# Antibody recognition of an Actinomycetes carrier domain-containing protein

Target: MSGIPDHRDEVLQQLTEYIRREIIREADAGGAVELTPDSPLLEWGILNSLNTVRLLAFLRDEWSAVVPPVHITGRHFRDLNSITDLVLSLPRS

Starting antibody Fv (heavy chain H: and light chain L:, each numbered sequentially; target residues take no prefix): VH: QVQLQESGGDLVKPGGSLRLSCAASGFTFDDDVMNWVRQAPGKGLEWLSSISSLSLYINYADSVKGRFTISRDNAKNSLYLQMNSLRAEDTAVYYCAREDPDISRWGAMVYWGQGTLVTVSS VL: QSALTQPPSASGSPGQSVTISCTGTSSDFGDFGYVSWYQQHPGKAPKLMIYEVSKRPSGVPDRFSGSKSGNTASLTVSGLQAEDEADYFCSSLTSNLEWVFGGGTKLTVL

The two are predicted to dock like this:
Amino acid sequence: MSGIPDHRDEVLQQLTEYIRREIIREADAGGAVELTPDSPLLEWGILNSLNTVRLLAFLRDEWSAVVPPVHITGRHFRDLNSITDLVLSLPRS
Amino acid sequence: QVQLQESGGDLVKPGGSLRLSCAASGFTFDDDVMNWVRQAPGKGLEWLSSISSLSLYINYADSVKGRFTISRDNAKNSLYLQMNSLRAEDTAVYYCAREDPDISRWGAMVYWGQGTLVTVSS
Amino acid sequence: QSALTQPPSASGSPGQSVTISCTGTSSDFGDFGYVSWYQQHPGKAPKLMIYEVSKRPSGVPDRFSGSKSGNTASLTVSGLQAEDEADYFCSSLTSNLEWVFGGGTKLTVL
Repeated sequence: MSGIPDHRDEVLQQLTEYIRREIIREADAGGAVELTPDSPLLEWGILNSLNTVRLLAFLRDEWSAVVPPVHITGRHFRDLNSITDLVLSLPRS
Repeated sequence: QVQLQESGGDLVKPGGSLRLSCAASGFTFDDDVMNWVRQAPGKGLEWLSSISSLSLYINYADSVKGRFTISRDNAKNSLYLQMNSLRAEDTAVYYCAREDPDISRWGAMVYWGQGTLVTVSS
Repeated sequence: QSALTQPPSASGSPGQSVTISCTGTSSDFGDFGYVSWYQQHPGKAPKLMIYEVSKRPSGVPDRFSGSKSGNTASLTVSGLQAEDEADYFCSSLTSNLEWVFGGGTKLTVL
């Protein structure tokens, strides 16, 4: 529904929950991957070009958070901490 | 000095294919967004496609979606546009353009190549 | 794909000021509302003149200025010089992360 959550921990928690449910799909895989805020999502193949689009749609649809392409980079999308920091840096509507 | 140079423009028949290249120099070809933009003779600018760092994000204009494919090879400092099912309306000068987050945090096409002409004609 | 609306031509005498408008929808200007402006001389590649509504890249003279009010952006060229005669295009990143351009304005210095 509404805007980016105010607190970093809430943003991180919701991003982690989304990655587990929709990208890794832990229900289908039986919870095979332990995910921490520093887990290297790109290096492990959890995020790739196909499912990054789905993550971007989640950010837009749930938080009205639009990431300009100049920030869709390996550094920003490396892990949950980096994605969280990027989201918190976006202008609030 | 940031420089971009397109190549591969040619005369092709409708239904044909062509691959454009854009060679980059004067910067590390890694954390930028590259774009293809075309300009039909005597007409305005039309954005075609963007590709972000590591190809994590790719987007296409509706006019070319399904026919054109953007790609990049950072080891070769090169950007590519594969054009299939070409039509007469694809006749244009094709530019590559670089967005630089150090210049514009929110995006702008800061550096442009000189363009390569594609003519699609019977 | 959406297009931003510009007048097809504009003109002024040397030393005068000319303003070129660029109008779109809120969606055309995206979530940030930013506009860039490009100058293109005949046979040449476009050159970035203004980004983020009103900022100038290094090397662009301060007689080029940009502004935006609501859904209309403006490029003002003051102190017109002969070399300012060119086509000018506005551009924006839309809400769908697509770049759109205005149709262009041919600026003539009389």

All structures and binding changes here are computed predictions, not measurements.

## H:Leu56 to Ile, H:Pro101 to Ile, L:Asp31 to His, L:Phe32 to Leu

The starting antibody is the first reference. H:Leu56 lies against Leu42 and Thr73, H:Pro101 against Val70, L:Asp31 against Val66, and L:Phe32 against Pro68 and Pro91. Mutating them together is predicted to diminish binding sharply. No reliable bound arrangement emerges, so the loss cannot be traced to any one mutation.

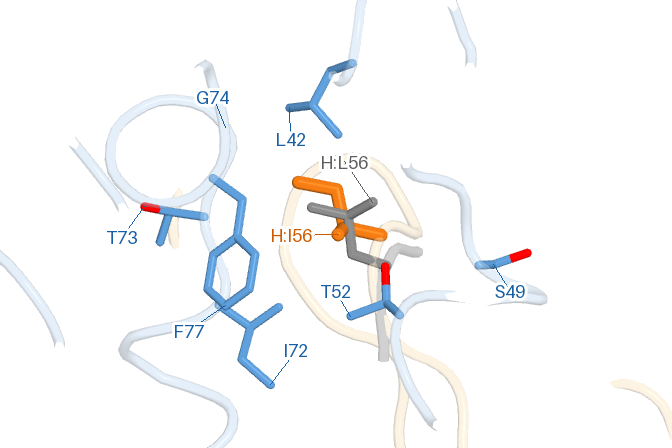
H:Leu56 to Ile near Leu42, Ile72 and Thr73, with the old side chain gray, the new one orange and target residues blue. These views use one predicted model apiece and draw its polar contacts as dashes; some don't hold up in repeat predictions, and the text doesn't count them.

## H:Arg105 to Glu, L:Phe32 to Tyr

In CDR-H3, H:Arg105 hydrogen-bonds to the Ser89 backbone and, through its own backbone, to His71. L:Phe32 in CDR-L1 covers Pro68 and Pro91. The modelled interaction gets stronger, and this design becomes the reference.

H:Glu105 keeps only the His71 bond, while neighboring H:Trp106 gains Leu90. L:Tyr32 packs against Val66 and Pro91 and hydrogen-bonds to the Val66 backbone. Its hydroxyl plausibly anchors the ring, although the charge reversal may also contribute.

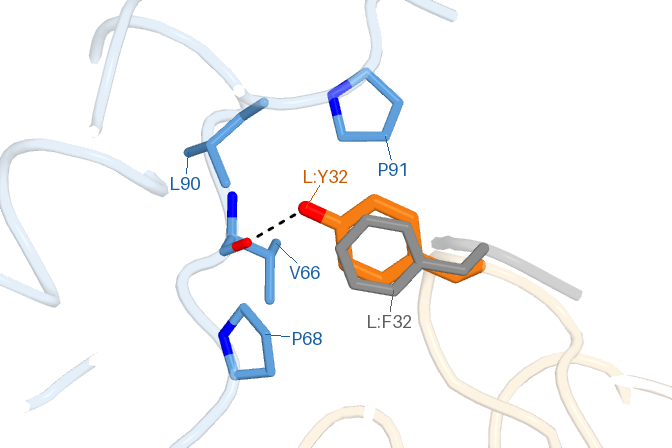
L:Phe32 to Tyr beside Val66, Pro68 and Pro91.

## H:Asp31 to Glu

This mutation lengthens a CDR-H1 side chain that forms a salt bridge with Arg75. Predicted binding is essentially unchanged, and the reference stays. The glutamate loses the bridge and only grazes Thr73, suggesting that this ion pair contributes little.

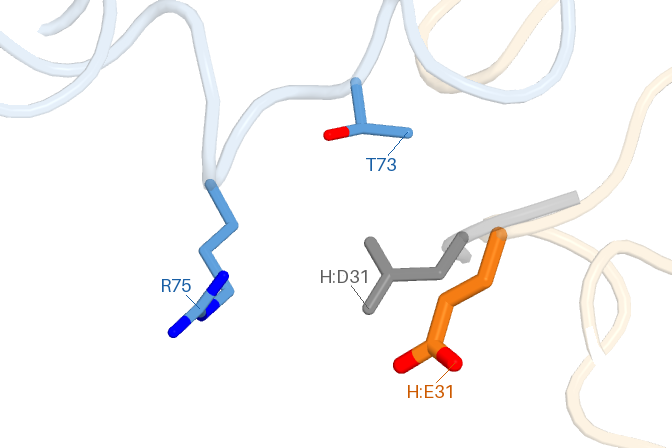
H:Asp31 to Glu near Thr73 and Arg75.

## H:Val33 to Ala, H:Trp106 to Tyr, L:Tyr32 to Phe, L:Gly33 to Asn

H:Val33 touches Pro69 and Val70, H:Trp106 spans Pro68, Leu90 and Pro91, and L:Tyr32 bonds to Val66. L:Gly33 has no lasting contact. The predicted effect is negative.

H:Ala33 only brushes its partners, H:Tyr106 retains just Pro91, and L:Asn33 adds no contact. L:Phe32 packs against Val66 and Pro68 without a hydrogen bond. Thinner packing and the missing bond could both matter.

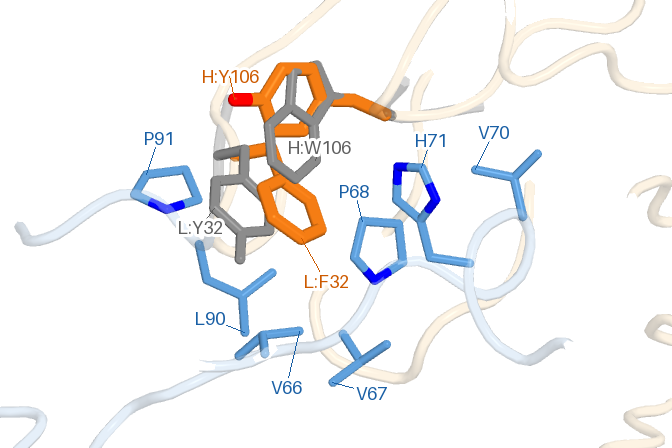
H:Trp106 to Tyr and L:Tyr32 to Phe around Val66, Pro68, Leu90 and Pro91.

## H:Leu56 to Arg, H:Tyr57 to Val, H:Glu99 to Gln, L:Ser95 to Gly

In CDR-H2, H:Leu56 meets Leu42, and H:Tyr57 meets the target's Leu56, Pro69 and Ile72. H:Glu99 rests on Val70, and the L:Ser95 backbone bonds to Arg60. The modelled interaction gets much weaker, leaving no dependable picture of the complex. Adding a charge and removing a ring at a hydrophobic patch are possible causes.

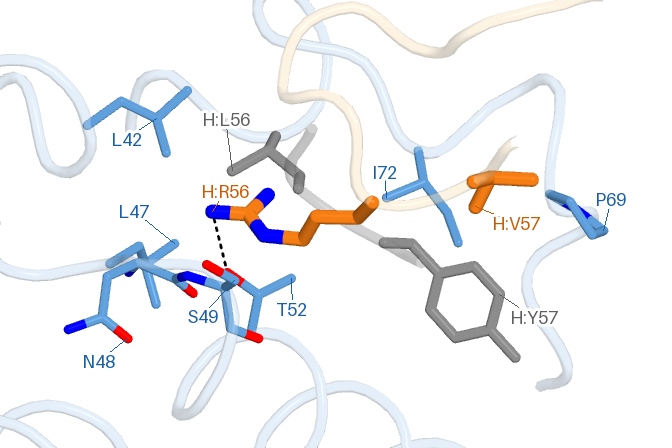
H:Leu56 to Arg and H:Tyr57 to Val near Leu42, Pro69 and Ile72.

## H:Tyr57 to Ile, H:Glu99 to Leu

Aliphatic side chains replace the ring on the target's Leu56, Pro69 and Ile72 and the acid on Val70. The predicted effect is strongly negative.

H:Leu99 still reaches Val70, but H:Ile57 finds no stable partner, and nearby H:Ser53 and H:Leu56 lose Thr73 and Leu42. The tyrosine's reach may help seat the whole loop, though the mutations are not tested apart.

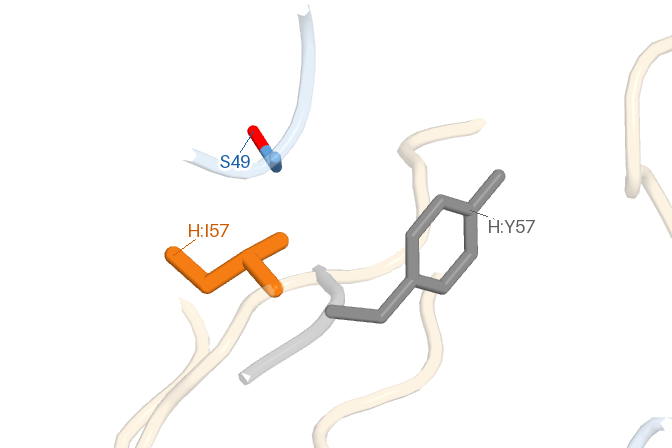
H:Tyr57 to Ile near Ser49, with the old binder overlaid on the new pose.

## H:Asp31 to Glu, H:Val33 to Ala, H:Trp106 to Met, L:Ser95 to Asp

H:Asp31 pairs with Arg75, H:Val33 touches Pro69 and Val70, H:Trp106 covers Pro68, Leu90 and Pro91, and L:Ser95 bonds to Arg60. The combination is predicted to boost binding and becomes the reference.

H:Glu31 again only grazes Thr73, H:Ala33 keeps both partners, H:Met106 holds the two prolines, and L:Asp95 lies against Val66. H:Pro101 gains Val70 and L:Leu93 gains Pro68, while H:Tyr57 leaves Pro69 and L:Asp31 leaves Val66. Smaller side chains may let the loops settle differently, but no mutation can be credited alone.

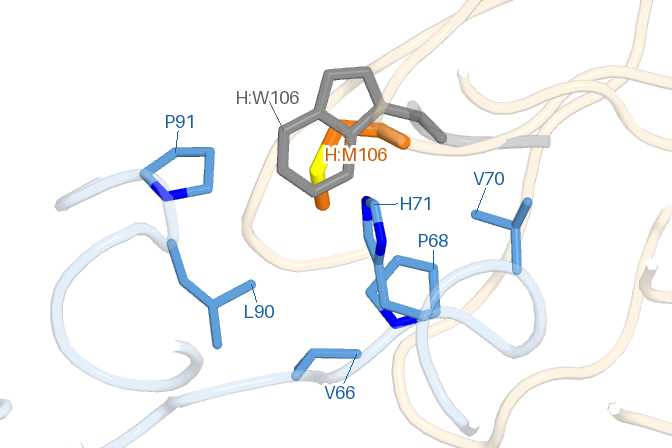
H:Trp106 to Met beside Pro68, Leu90 and Pro91.

## H:Ser52 to Gly, H:Ser55 to Pro, L:Asp31 to Asn, L:Leu93 to Arg

H:Ser52 packs against Ile72 and bonds to its backbone, and L:Leu93 contacts Pro68. H:Ser55 only skims Ser49, as L:Asp31 does Ser64 and Ser93. The modelled interaction gets weaker.

H:Gly52 loses Ile72, H:Pro55 stays marginal, and L:Arg93 shifts to Pro69. L:Asn31 gains a bond to the Ser64 backbone, apparently too little to offset the losses.

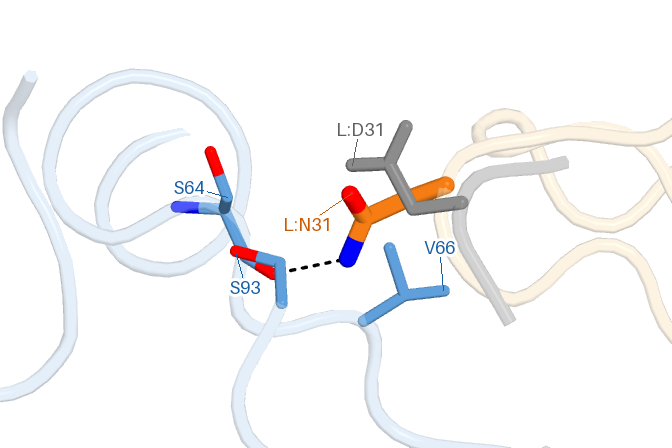
L:Asp31 to Asn near Ser64, Val66 and Ser93.

## H:Gly107 to Val, L:Tyr32 to Leu

H:Gly107 hardly reaches Val70, whereas L:Tyr32 packs against Val66 and Pro91 and bonds to the Val66 backbone. This pair is predicted to diminish binding.

H:Val107 takes Pro68 as H:Met106 loses it, and H:Glu105 trades its backbone bond for side-chain interactions with His71 and Arg75. L:Leu32 touches Val66, Pro68 and Pro91 but cannot bond like tyrosine, and H:Ser52 also loses its bond to Ile72. The added packing seems a poor exchange for these anchors.

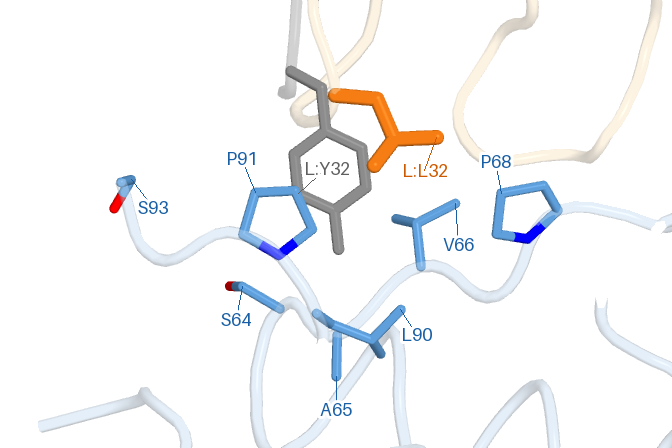
L:Tyr32 to Leu beside Val66, Pro68 and Pro91.

## H:Leu56 to Phe, L:Asn96 to Arg

H:Leu56 packs against Leu42, and L:Asn96 in CDR-L3 hydrogen-bonds to Arg60. The predicted effect is negative.

H:Phe56 leaves Leu42 for the more polar Asn48, Ser49 and Thr52, and the Ile72 backbone bond passes from H:Ser52 to H:Ser53. L:Arg96 makes no steady contact, perhaps repelled by Arg60. Either change could account for the loss.

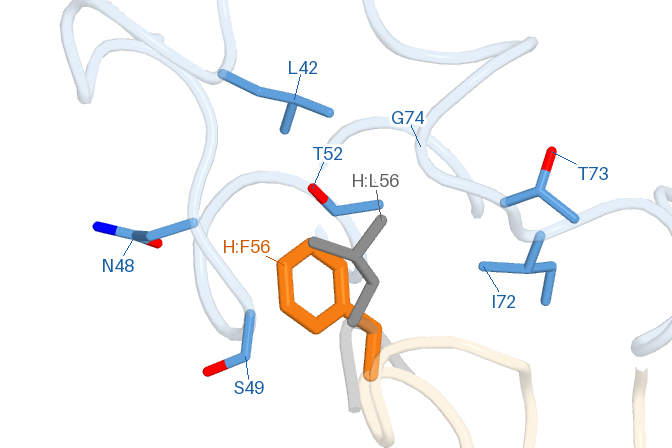
H:Leu56 to Phe among Leu42, Asn48, Ser49 and Thr52.

## H:Ser55 to Tyr, L:Asp95 to Val

H:Ser55 sits at the fringe near Ser49, and L:Asp95 lies against Val66. The modelled interaction gets much weaker.

H:Tyr55 still only skims Ser49, and L:Val95 leaves Val66 and grazes Arg60. Removing a negative charge near that arginine may be costly, but the contacts do not explain so large a drop.

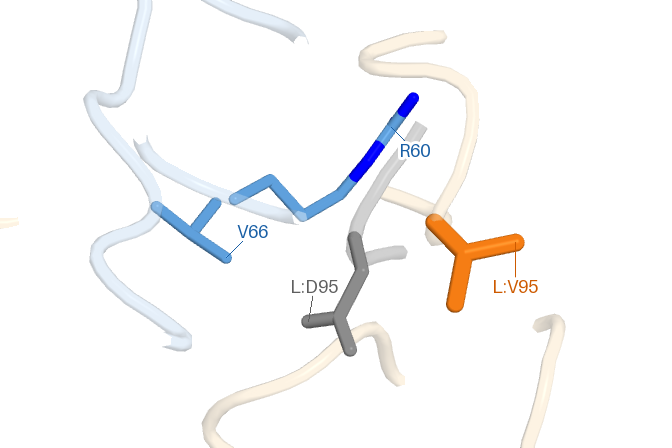
L:Asp95 to Val near Arg60 and Val66.

## H:Leu56 to Val, H:Glu99 to Leu

These mutations shorten the side chain on Leu42 and remove the charge beside Val70. They are predicted to diminish binding greatly, and the complex cannot be modelled with confidence. Valine may be too short for Leu42, or the glutamate may support the antibody's own loops.

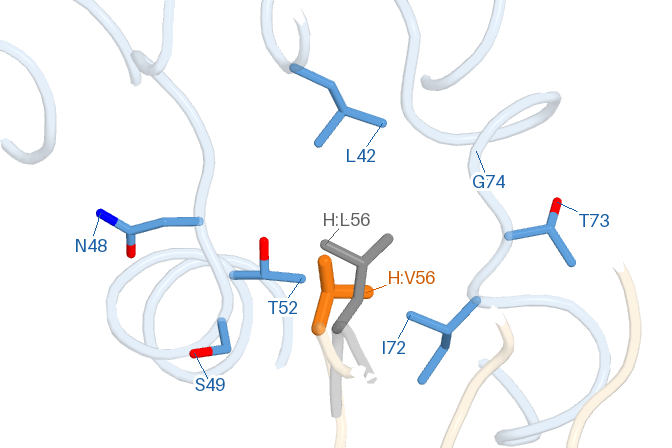
H:Leu56 to Val near Leu42, Thr52 and Ile72.

## L:Asp95 to Ala, L:Leu97 to Val

Two CDR-L3 side chains shrink, the aspartate on Val66 and the leucine on Pro69. The predicted effect is strongly negative.

L:Val97 keeps Pro69, but L:Ala95 only brushes Arg60, and L:Tyr32 stops packing against Val66. Like the earlier valine at L:95, this hints that the aspartate matters, although neither design isolates it.

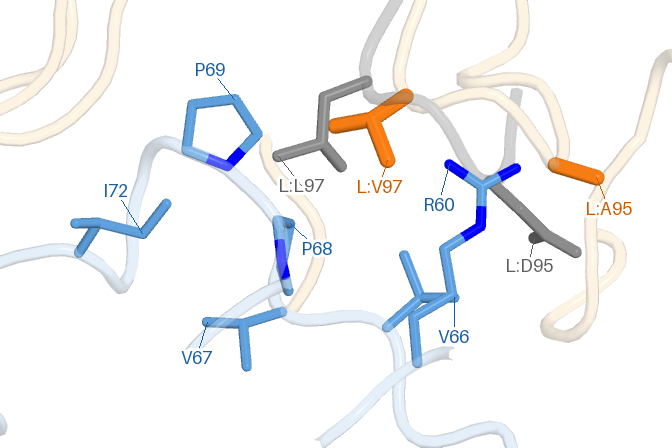
L:Leu97 to Val and L:Asp95 to Ala near Arg60, Val66 and Pro69.

## H:Leu56 to His

A polar ring replaces the leucine that contacts Leu42. With this single mutation, the modelled interaction gets much weaker.

Like phenylalanine, histidine moves to Asn48, Ser49 and Thr52, and H:Ser52 loses its bond to Ile72. L:Asp95 also leaves Val66. Since Ile, Val, Arg and Phe at H:56 all appear in designs predicted to be weaker, the site probably selects for leucine's shape as well as its hydrophobicity.

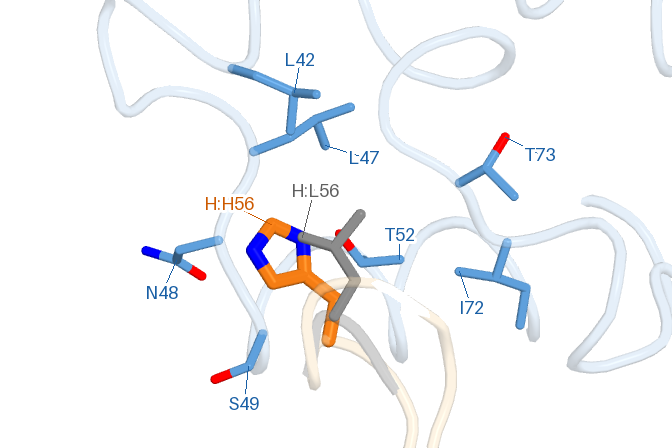
H:Leu56 to His among Leu42, Asn48, Ser49 and Thr52.

## H:Glu105 to Phe, L:Tyr32 to Phe

H:Glu105 bonds to His71 through its backbone, and L:Tyr32 bonds to Val66 while packing against it and Pro91. Changing both is predicted to diminish binding severely.

H:Phe105 keeps the bond and adds packing against His71, Leu90 and Pro91. However, L:Phe32 retains only Pro91, L:Asp95 loses Val66, and H:Ala33 loses Pro69. The new ring apparently cannot compensate, and may itself disturb the fit.

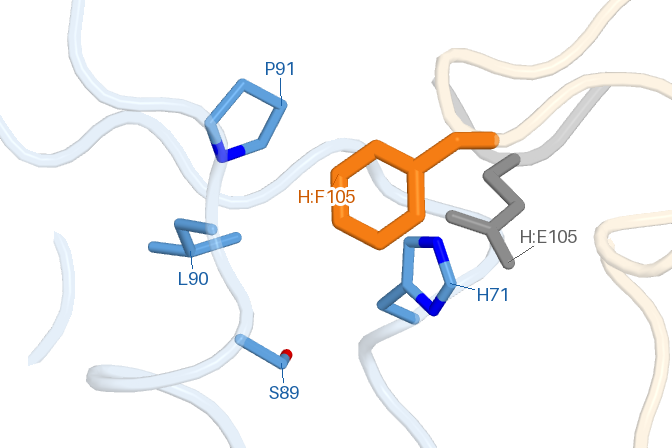
H:Glu105 to Phe beside His71, Leu90 and Pro91.

## L:Asp31 to Ile

In the reference, this CDR-L1 aspartate makes only glancing contact with Ser64 and Ser93. The predicted effect is positive, and the design becomes the reference.

L:Ile31 packs against Val66. The likely gain comes from replacing a charge that has no clear partner with a branched hydrocarbon suited to the valine's surface.

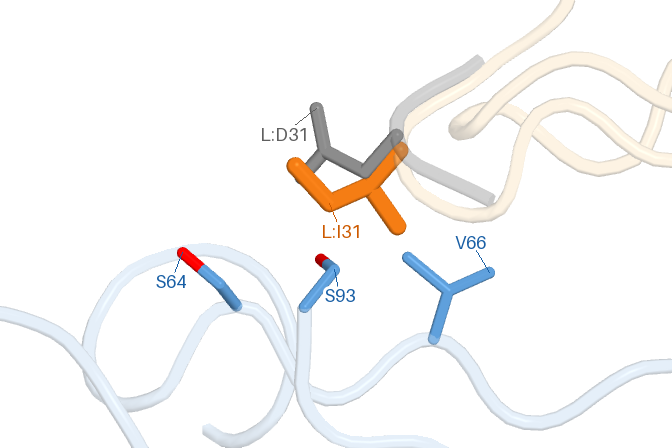
L:Asp31 to Ile near Ser64, Val66 and Ser93.

## L:Tyr32 to Phe

This mutation removes only the hydroxyl from the ring that contacts Val66 and Pro91. The modelled interaction gets weaker.

L:Phe32 keeps Pro91 but loses both the hydrogen bond and the packing at Val66. With nothing else mutated, this supports the idea that the hydroxyl holds the ring in place.

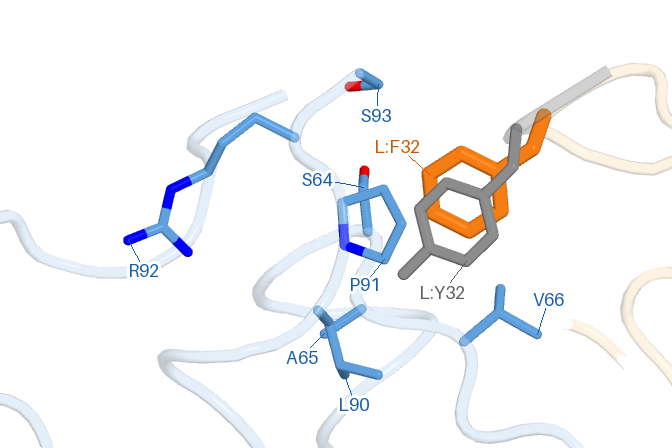
L:Tyr32 to Phe beside Val66 and Pro91.

## The resulting antibody

The best design is the reference obtained with L:Asp31 to Ile. It also carries H:Asp31 to Glu, H:Val33 to Ala, H:Arg105 to Glu, H:Trp106 to Met, L:Phe32 to Tyr and L:Ser95 to Asp. Its interface is modelled with confidence, and its predicted binding is far stronger than at the start.

Sequence: VH: QVQLQESGGDLVKPGGSLRLSCAASGFTFDEDAMNWVRQAPGKGLEWLSSISSLSLYINYADSVKGRFTISRDNAKNSLYLQMNSLRAEDTAVYYCAREDPDISEMGAMVYWGQGTLVTVSS VL: QSALTQPPSASGSPGQSVTISCTGTSSDFGIYGYVSWYQQHPGKAPKLMIYEVSKRPSGVPDRFSGSKSGNTASLTVSGLQAEDEADYFCSSLTDNLEWVFGGGTKLTVL

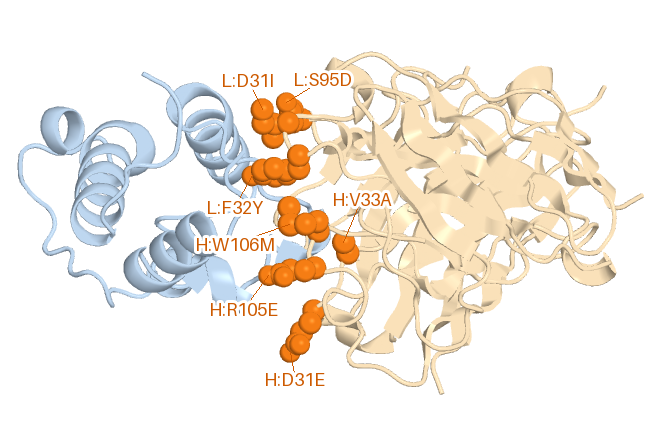
The whole final complex, with the target pale blue, the binder pale orange and the side chains that differ from the start as orange spheres.

## What the predictions favor

The predictions favor close nonpolar packing along the target's Val66 to Ile72 stretch, secured by hydrogen bonds. Single mutations give the clearest evidence: leucine at H:56 for Leu42, a hydrophobic isoleucine at L:31 for Val66, and tyrosine at L:32 for Pro91 and the Val66 backbone.

Combined mutations suggest keeping the H:Tyr57 ring against Val53, Leu56 and Ile72, the H:Ser52 hydroxyl at the Ile72 backbone, and polar L:Asp95 and L:Asn96 near Val66 and Arg60. H:Ala33, H:Met106, L:Leu93 and L:Leu97 supply nonpolar cover for the target's prolines, H:Glu99 and H:Pro101 meet Val70, and the H:Glu105 backbone bonds to His71. The H:31 salt bridge to Arg75 appears dispensable.

The predictions disfavor histidine at H:56 and loss of the L:32 hydroxyl. Less certainly, they argue against other replacements at H:56, aliphatic residues at H:57, H:99 or L:95, a positive charge facing Arg60, and added bulk that costs existing hydrogen bonds.